Client: The target is a PA14 domain-containing protein from Hyphomicrobiales: MHRRHAIIALCTLLAAPLSAAAQTPIAGLKPADPQPTADKLAAGLAVNYHFDFTTNISKLNENGKTVGAPITHLEWDMGSGKVLTSDKDDGVQAHIFGFIRFPAPGTYVFEVNSNDGVRLEIGGKKIWEDGDVHADRLSPAIPVAVPSAGLYPIKILYFERKNTATLEVFWALPGGKRSSIPADAIVHLKR

The starting binder is a nanobody, numbered sequentially along its chain: EVQLQASGGGFVQPGGSLRLSCAASGSISSILLVGWFRQAPGKEREFVSAIKTTRSGRSYYADSVKGRFTISRDNSKNTVYLQMNSLRAEDTATYYCAPVGPSSLRAEGDYWGQGTQVTVSS

Backbone model:
Amino acid sequence: MHRRHAIIALCTLLAAPLSAAAQTPIAGLKPADPQPTADKLAAGLAVNYHFDFTTNISKLNENGKTVGAPITHLEWDMGSGKVLTSDKDDGVQAHIFGFIRFPAPGTYVFEVNSNDGVRLEIGGKKIWEDGDVHADRLSPAIPVAVPSAGLYPIKILYFERKNTATLEVFWALPGGKRSSIPADAIVHLKR
Amino acid sequence: EVQLQASGGGFVQPGGSLRLSCAASGSISSILLVGWFRQAPGKEREFVSAIKTTRSGRSYYADSVKGRFTISRDNSKNTVYLQMNSLRAEDTATYYCAPVGPSSLRAEGDYWGQGTQVTVSS
Repeated sequence: MHRRHAIIALCTLLAAPLSAAAQTPIAGLKPADPQPTADKLAAGLAVNYHFDFTTNISKLNENGKTVGAPITHLEWDMGSGKVLTSDKDDGVQAHIFGFIRFPAPGTYVFEVNSNDGVRLEIGGKKIWEDGDVHADRLSPAIPVAVPSAGLYPIKILYFERKNTATLEVFWALPGGKRSSIPADAIVHLKR
Repeated sequence: EVQLQASGGGFVQPGGSLRLSCAASGSISSILLVGWFRQAPGKEREFVSAIKTTRSGRSYYADSVKGRFTISRDNSKNTVYLQMNSLRAEDTATYYCAPVGPSSLRAEGDYWGQGTQVTVSS
């Protein structure tokens, strides 16, 4: 007696192999609309300060009443000294704002080194947040899709609690390596 | 990928000086911190000094070398230097340069190259 075995066709769903991930660029950045004209702009980013201690970016007071001198570069390694353009060493909460100029469309790569907490937003999108108390800590490489050349809103929320302070923001142009964000890439509306 | 190459070692008497060079194969500013490390035979590799390549140029020193060693950089030459003064026998080691993480001052990556030998003896 030969039993005929029925061949059951097993449809195996072959999952495509997950490639080791290239990070998907942050997309949907909105340029300033209308684009501010040069006669309405001043060099550097505007800043408002609130002087009190915090331990997390979510508790930062964005409506600080002290207008600071403009932030003319984004590479602040302050040691135990004064925080940014303020006259305080400790207990500083900064709302930094204005525009960043991208010279061309494409995928830029951002990195942020912070001590203490930071949030970076560009074109209405959160690029990075490391919002607790910590020593110098460098973000991963963050790819950001820039749809067009021009000015984009930028917001940096930053606080320093005690001891040393660091706020450094770097970019790589499309196809380029990490570099400084040049001073002429950061502007704000005249106040 | 930017490669770092140490050079400038040699033989020197105690109290003498040497200047080491760490040359990058490309733009050194693409490396946030460049550090010097040393390893004597039979000992673990140890941190010596580091410098930021960024605007601040902040430098860091192991306690054992503070006041005797000076780190510097020339970004236009893509090179970091270690000026070693008042050398002591315990400074005898192979010296390496490597990229450094900002939080820990630890070397990043696994490749160290051949290094450069510094020998301090009377």

What does the site look like?

Consultant: The target's strands present acidic Glu75, Asp77 and Glu168 along with aromatic Phe170. Its loops add His73, Asp136 to Leu138, and Lys177 to Ser180. The structures and outcomes here are all model predictions, untested by experiment. Each design is compared with its parent, the best so far.

Client: Do S29Y in CDR1 and P102V in CDR3 make the binder less effective?

Consultant: No, it is predicted to be more effective, and becomes the parent. Ser29 only grazes target Arg178, whereas Tyr29 hydrogen-bonds to Glu75 and lies against Phe170, Ser179 and Ser180. Val102 settles against target Leu138, which proline merely brushes. Both plausibly add buried surface, but the pose shifts and neither is tested alone.

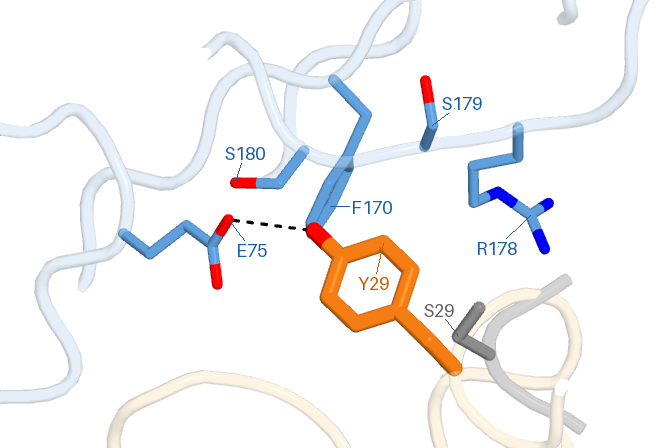
S29Y beside target Glu75, Phe170 and Arg178 to Ser180, with the old side chain gray, the new one orange and target residues blue. Here and below, any dashes link polar atoms that lie close in one sampled model; the discussion ignores those that don't recur across predictions.

Client: Compared with that parent, does S30R with S103D improve binding?

Consultant: No, predicted binding declines. Arg30 keeps the backbone hydrogen bond to target Arg178 but brings positive charge near Lys177. Asp103 gives up serine's bond to the target's Leu138 backbone and only skims Asp136. Either could hurt, and the pose also moves.

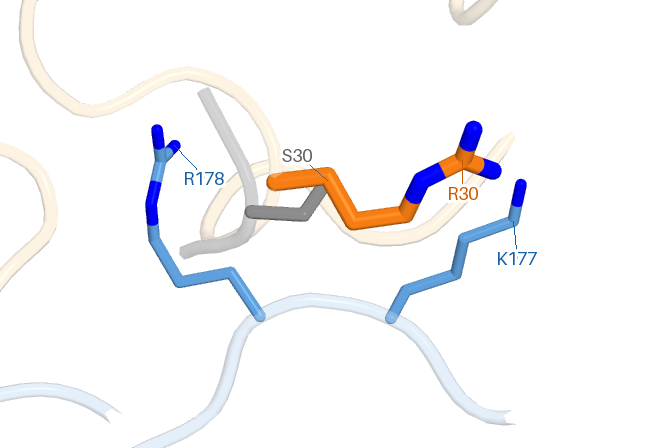
S30R with target Lys177 and Arg178.

Client: Is binding stronger or weaker with L32I, in CDR1?

Consultant: Neither; it is predicted to be about equal, so the parent stays. Isoleucine keeps leucine's contacts with target Phe170 and Arg178 and adds Leu138, while binder Thr54 loses a hydrogen bond to Glu168. Either hydrophobic shape seems acceptable.

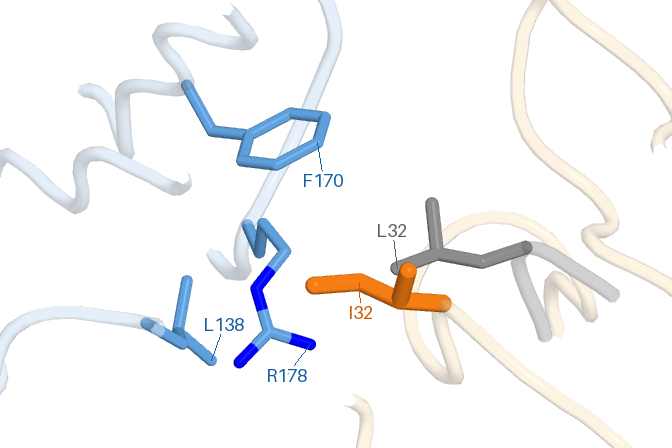
L32I with target Leu138, Phe170 and Arg178.

Client: Do Y29S and K52R, the latter in CDR2, make it less effective?

Consultant: Yes, less effective in the prediction. Arg52 retains lysine's salt bridges to target Asp77 and Glu168 and adds Asp136, but Ser29 forfeits the tyrosine's broad contact. That loss is the likelier cause, though the substitutions are not separated.

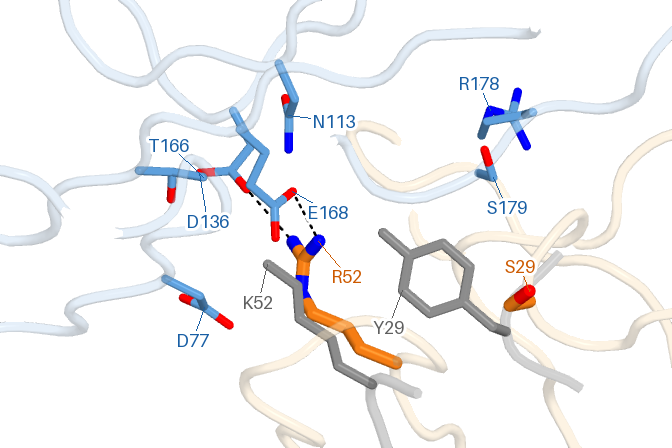
K52R and Y29S, with target residues including Asp77, Asp136, Glu168 and Arg178.

Client: Does S56E with R58L improve on the parent?

Consultant: No, predicted binding declines sharply. Both CDR2 positions still touch target Asp77, but their hydrogen bonds and the Arg58 salt bridge disappear, and the pose shifts. Removing a positive charge while adding a negative one probably suits this acidic patch poorly.

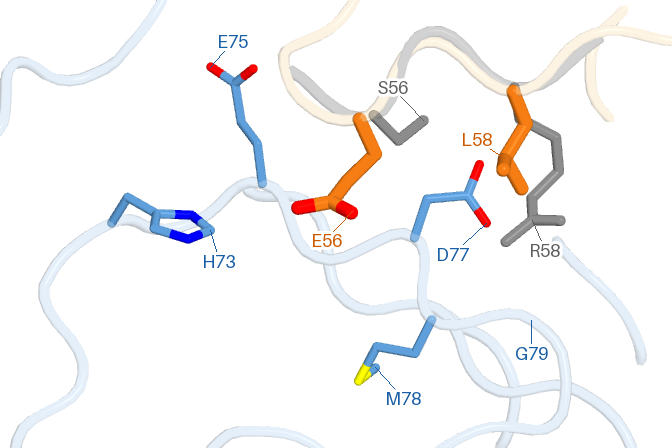
R58L and S56E, with target His73, Glu75 and Asp77 to Gly79.

Client: Stronger or weaker with L32I plus E108L, in CDR3?

Consultant: Stronger, as modelled, and both carry forward. Ile32 again adds target Leu138, and binder Ser103 switches its hydrogen bond from the Leu138 backbone to that of Asp136. Since L32I alone is neutral, E108L appears to make the difference. Neither residue at 108 touches the target steadily, so direct contact does not explain it.

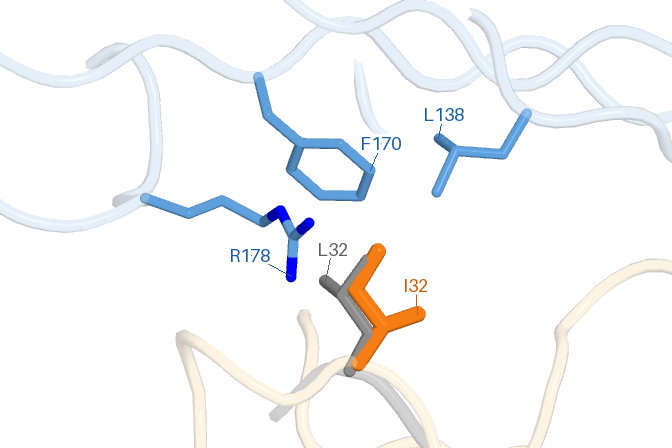
L32I with target Leu138, Phe170 and Arg178.

Client: Does G101D, in CDR3, make it less effective?

Consultant: No, it is predicted to be equally effective, and Gly101 stays. Neither residue holds a contact with the target. Binder Lys52 loses a salt bridge it has with Asp136 in this parent, at no evident cost.

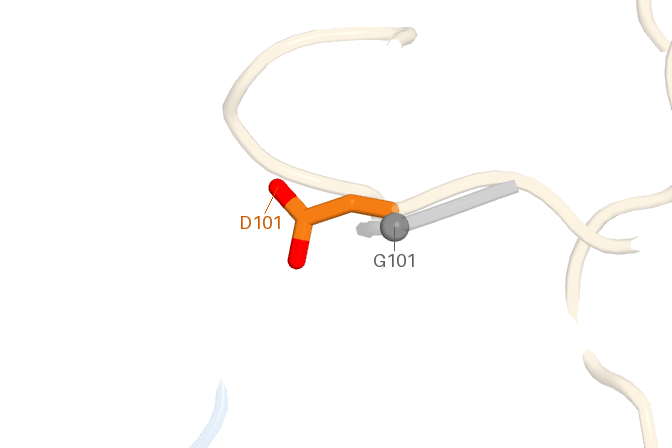
G101D, with the old binder laid onto the new pose and no target residue close enough to draw.

Client: Does Y29L with S30T improve binding?

Consultant: No, computed binding declines. Thr30 keeps the backbone bond to target Arg178 and touches Lys177, but Leu29 only grazes Arg178, losing tyrosine's packing and its hydrogen bonds to Glu75 and Ser180. Like serine, leucine seems unable to replace a long ring with a polar tip.

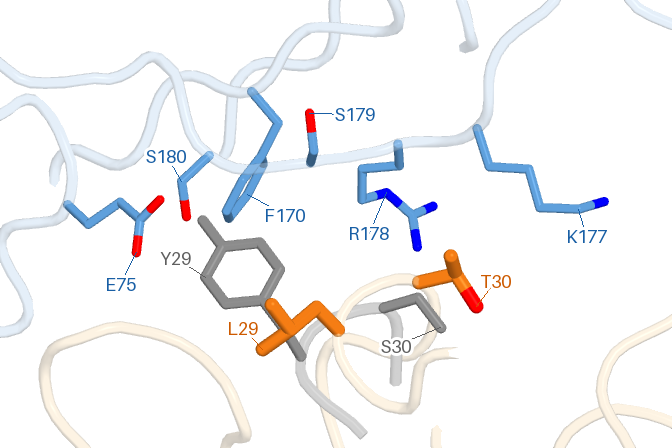
Y29L and S30T, with target Glu75, Phe170 and Lys177 to Ser180.

Client: Stronger or weaker with R55H, in CDR2?

Consultant: Weaker, the prediction says. Histidine keeps the packing and backbone bond with target Glu75 but loses arginine's hydrogen bond and packing with His73, and the pose shifts. Arginine's long, hydrogen-donating side chain probably matters here.

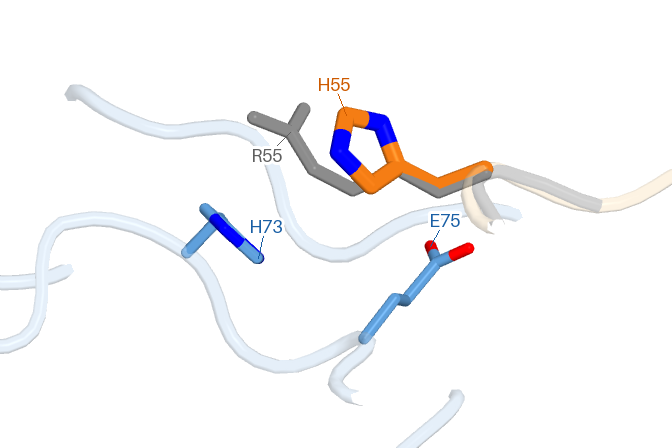
R55H with target His73 and Glu75, the old binder laid onto the new pose.

Client: Does V100A, in CDR3, make it less effective?

Consultant: No, predicted binding is level, and the parent is unchanged. Neither valine nor alanine engages the target steadily, which may be why trimming is tolerated.

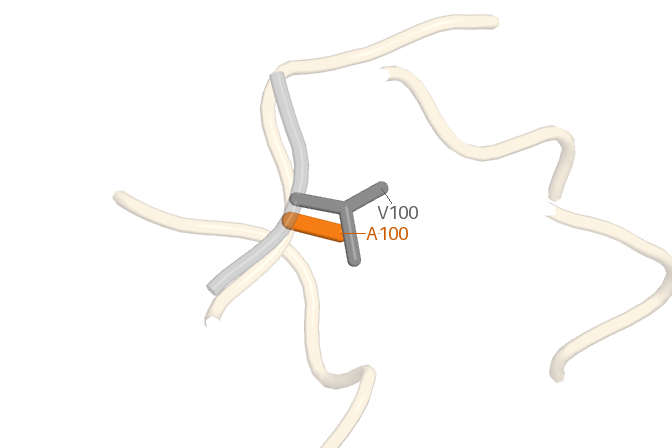
V100A, with no target residue close enough to draw.

Client: Does S30D with S103T improve on the parent?

Consultant: No, predicted binding is far weaker. Asp30 touches target Lys177 and keeps the backbone bond to Arg178. Thr103 meets target Arg137 and bonds to the Leu138 backbone instead of Asp136, while binder Tyr29 stops packing against Glu75. These contacts do not readily explain so large a drop. Designs with either charge at 30 lose, so repulsion from Lys177 cannot be the whole story.

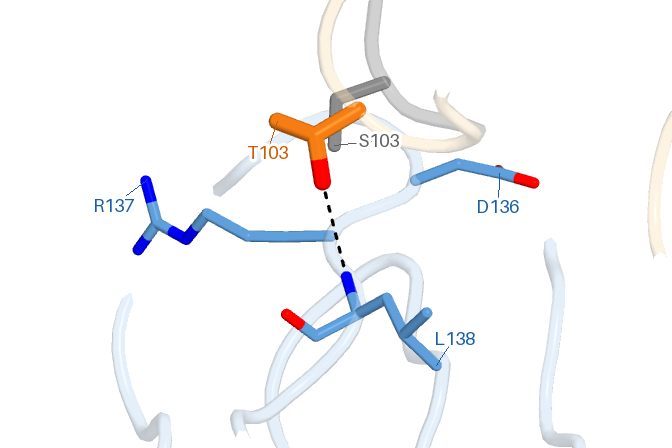
S103T with target Asp136, Arg137 and Leu138.

Client: Stronger or weaker with L33I, in CDR1?

Consultant: Stronger by prediction, making this the new parent. Neither residue has a lasting target contact, and binder Lys52 loses its bridge to Asp136. The contacts leave the gain unexplained.

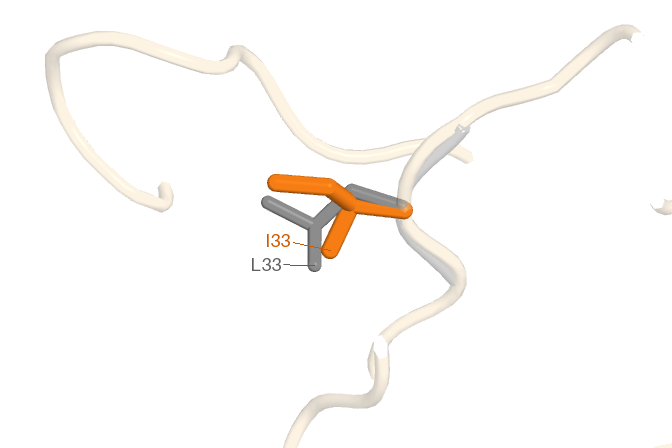
L33I, with the old binder laid onto the new pose and no target residue close enough to draw.

Client: Does T54R, in CDR2, make it less effective?

Consultant: Yes, far less effective in the model. Thr54 rests against target Phe170, while the arginine design has no reliable placement, leaving its contacts uncertain. Arginine may simply be too bulky here.

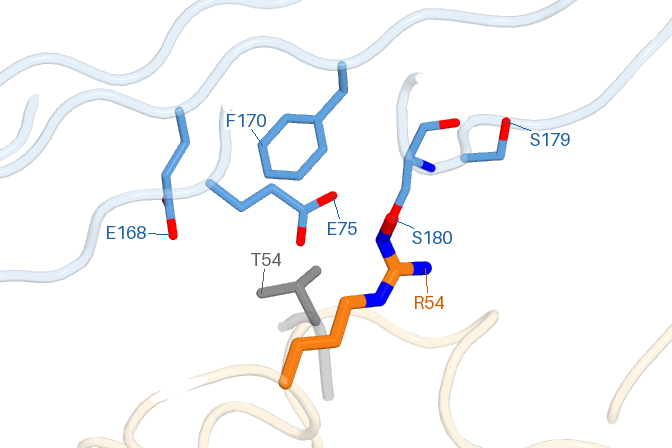
T54R with target Glu75, Glu168, Phe170, Ser179 and Ser180.

Client: Does S56R with S104N, in CDR3, improve binding?

Consultant: No, predicted binding declines. Arg56 keeps serine's packing against target Asp77 and adds a hydrogen bond to its backbone, but the pose shifts. Position 104 makes no steady contact either way. The contacts offer no clear cause.

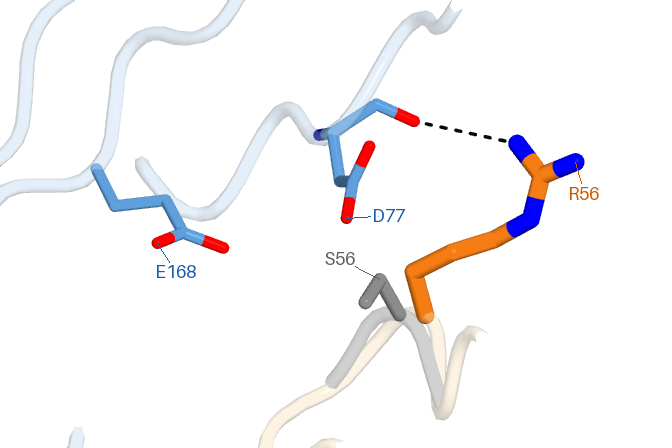
S56R with target Asp77 and Glu168.

Client: Stronger or weaker with R55Y?

Consultant: Weaker, as computed. Tyrosine preserves the packing with target His73 and Glu75 and the backbone bond, but, like histidine, lacks the hydrogen bond to His73. That bond or arginine's charge seems to matter beyond packing.

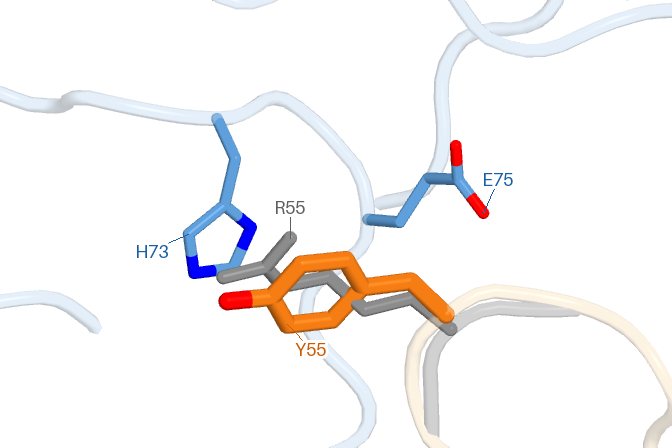
R55Y with target His73 and Glu75.

Client: Which design is best overall?

Consultant: The one carrying S29Y, L32I, L33I, P102V and E108L. It is predicted to bind far better than the start, with a confidently modelled interface. Its sequence is: EVQLQASGGGFVQPGGSLRLSCAASGSIYSIIIVGWFRQAPGKEREFVSAIKTTRSGRSYYADSVKGRFTISRDNSKNTVYLQMNSLRAEDTATYYCAPVGVSSLRALGDYWGQGTQVTVSS

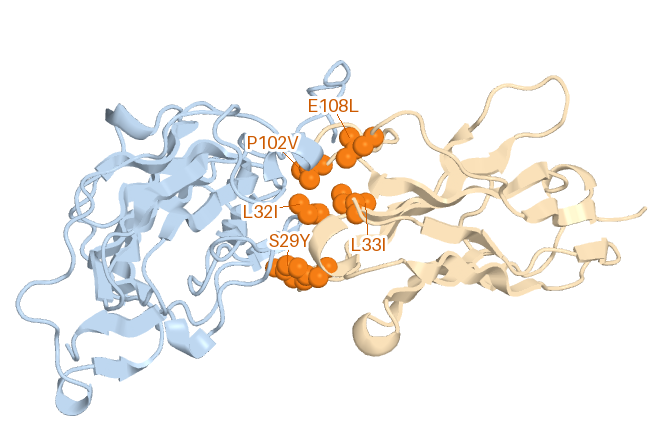
The final complex, with the target pale blue, the binder pale orange and side chains that differ from the start as orange spheres.

Client: What does this target want from a binder?

Consultant: The predictions favor a hydrogen-bonding aromatic, Tyr29, spanning target Glu75 to Ser180, and hydrophobic residues at binder 32 and 102 against the Leu138 and Phe170 patch. They favor positive CDR2 side chains: Lys52 for target Asp77 and Glu168, Arg55 for His73 and Glu75, and Arg58 for Asp77. Compact Thr54 suits target Phe170. Serine looks safest at binder 30, 56 and 103, though its replacements appear only in paired substitutions. Away from direct contact, Ile33 and probably Leu108 help.

They disfavor shrinking Tyr29, swapping Arg55 for a ring, putting arginine at 54, and making the residues facing target Asp77 more acidic.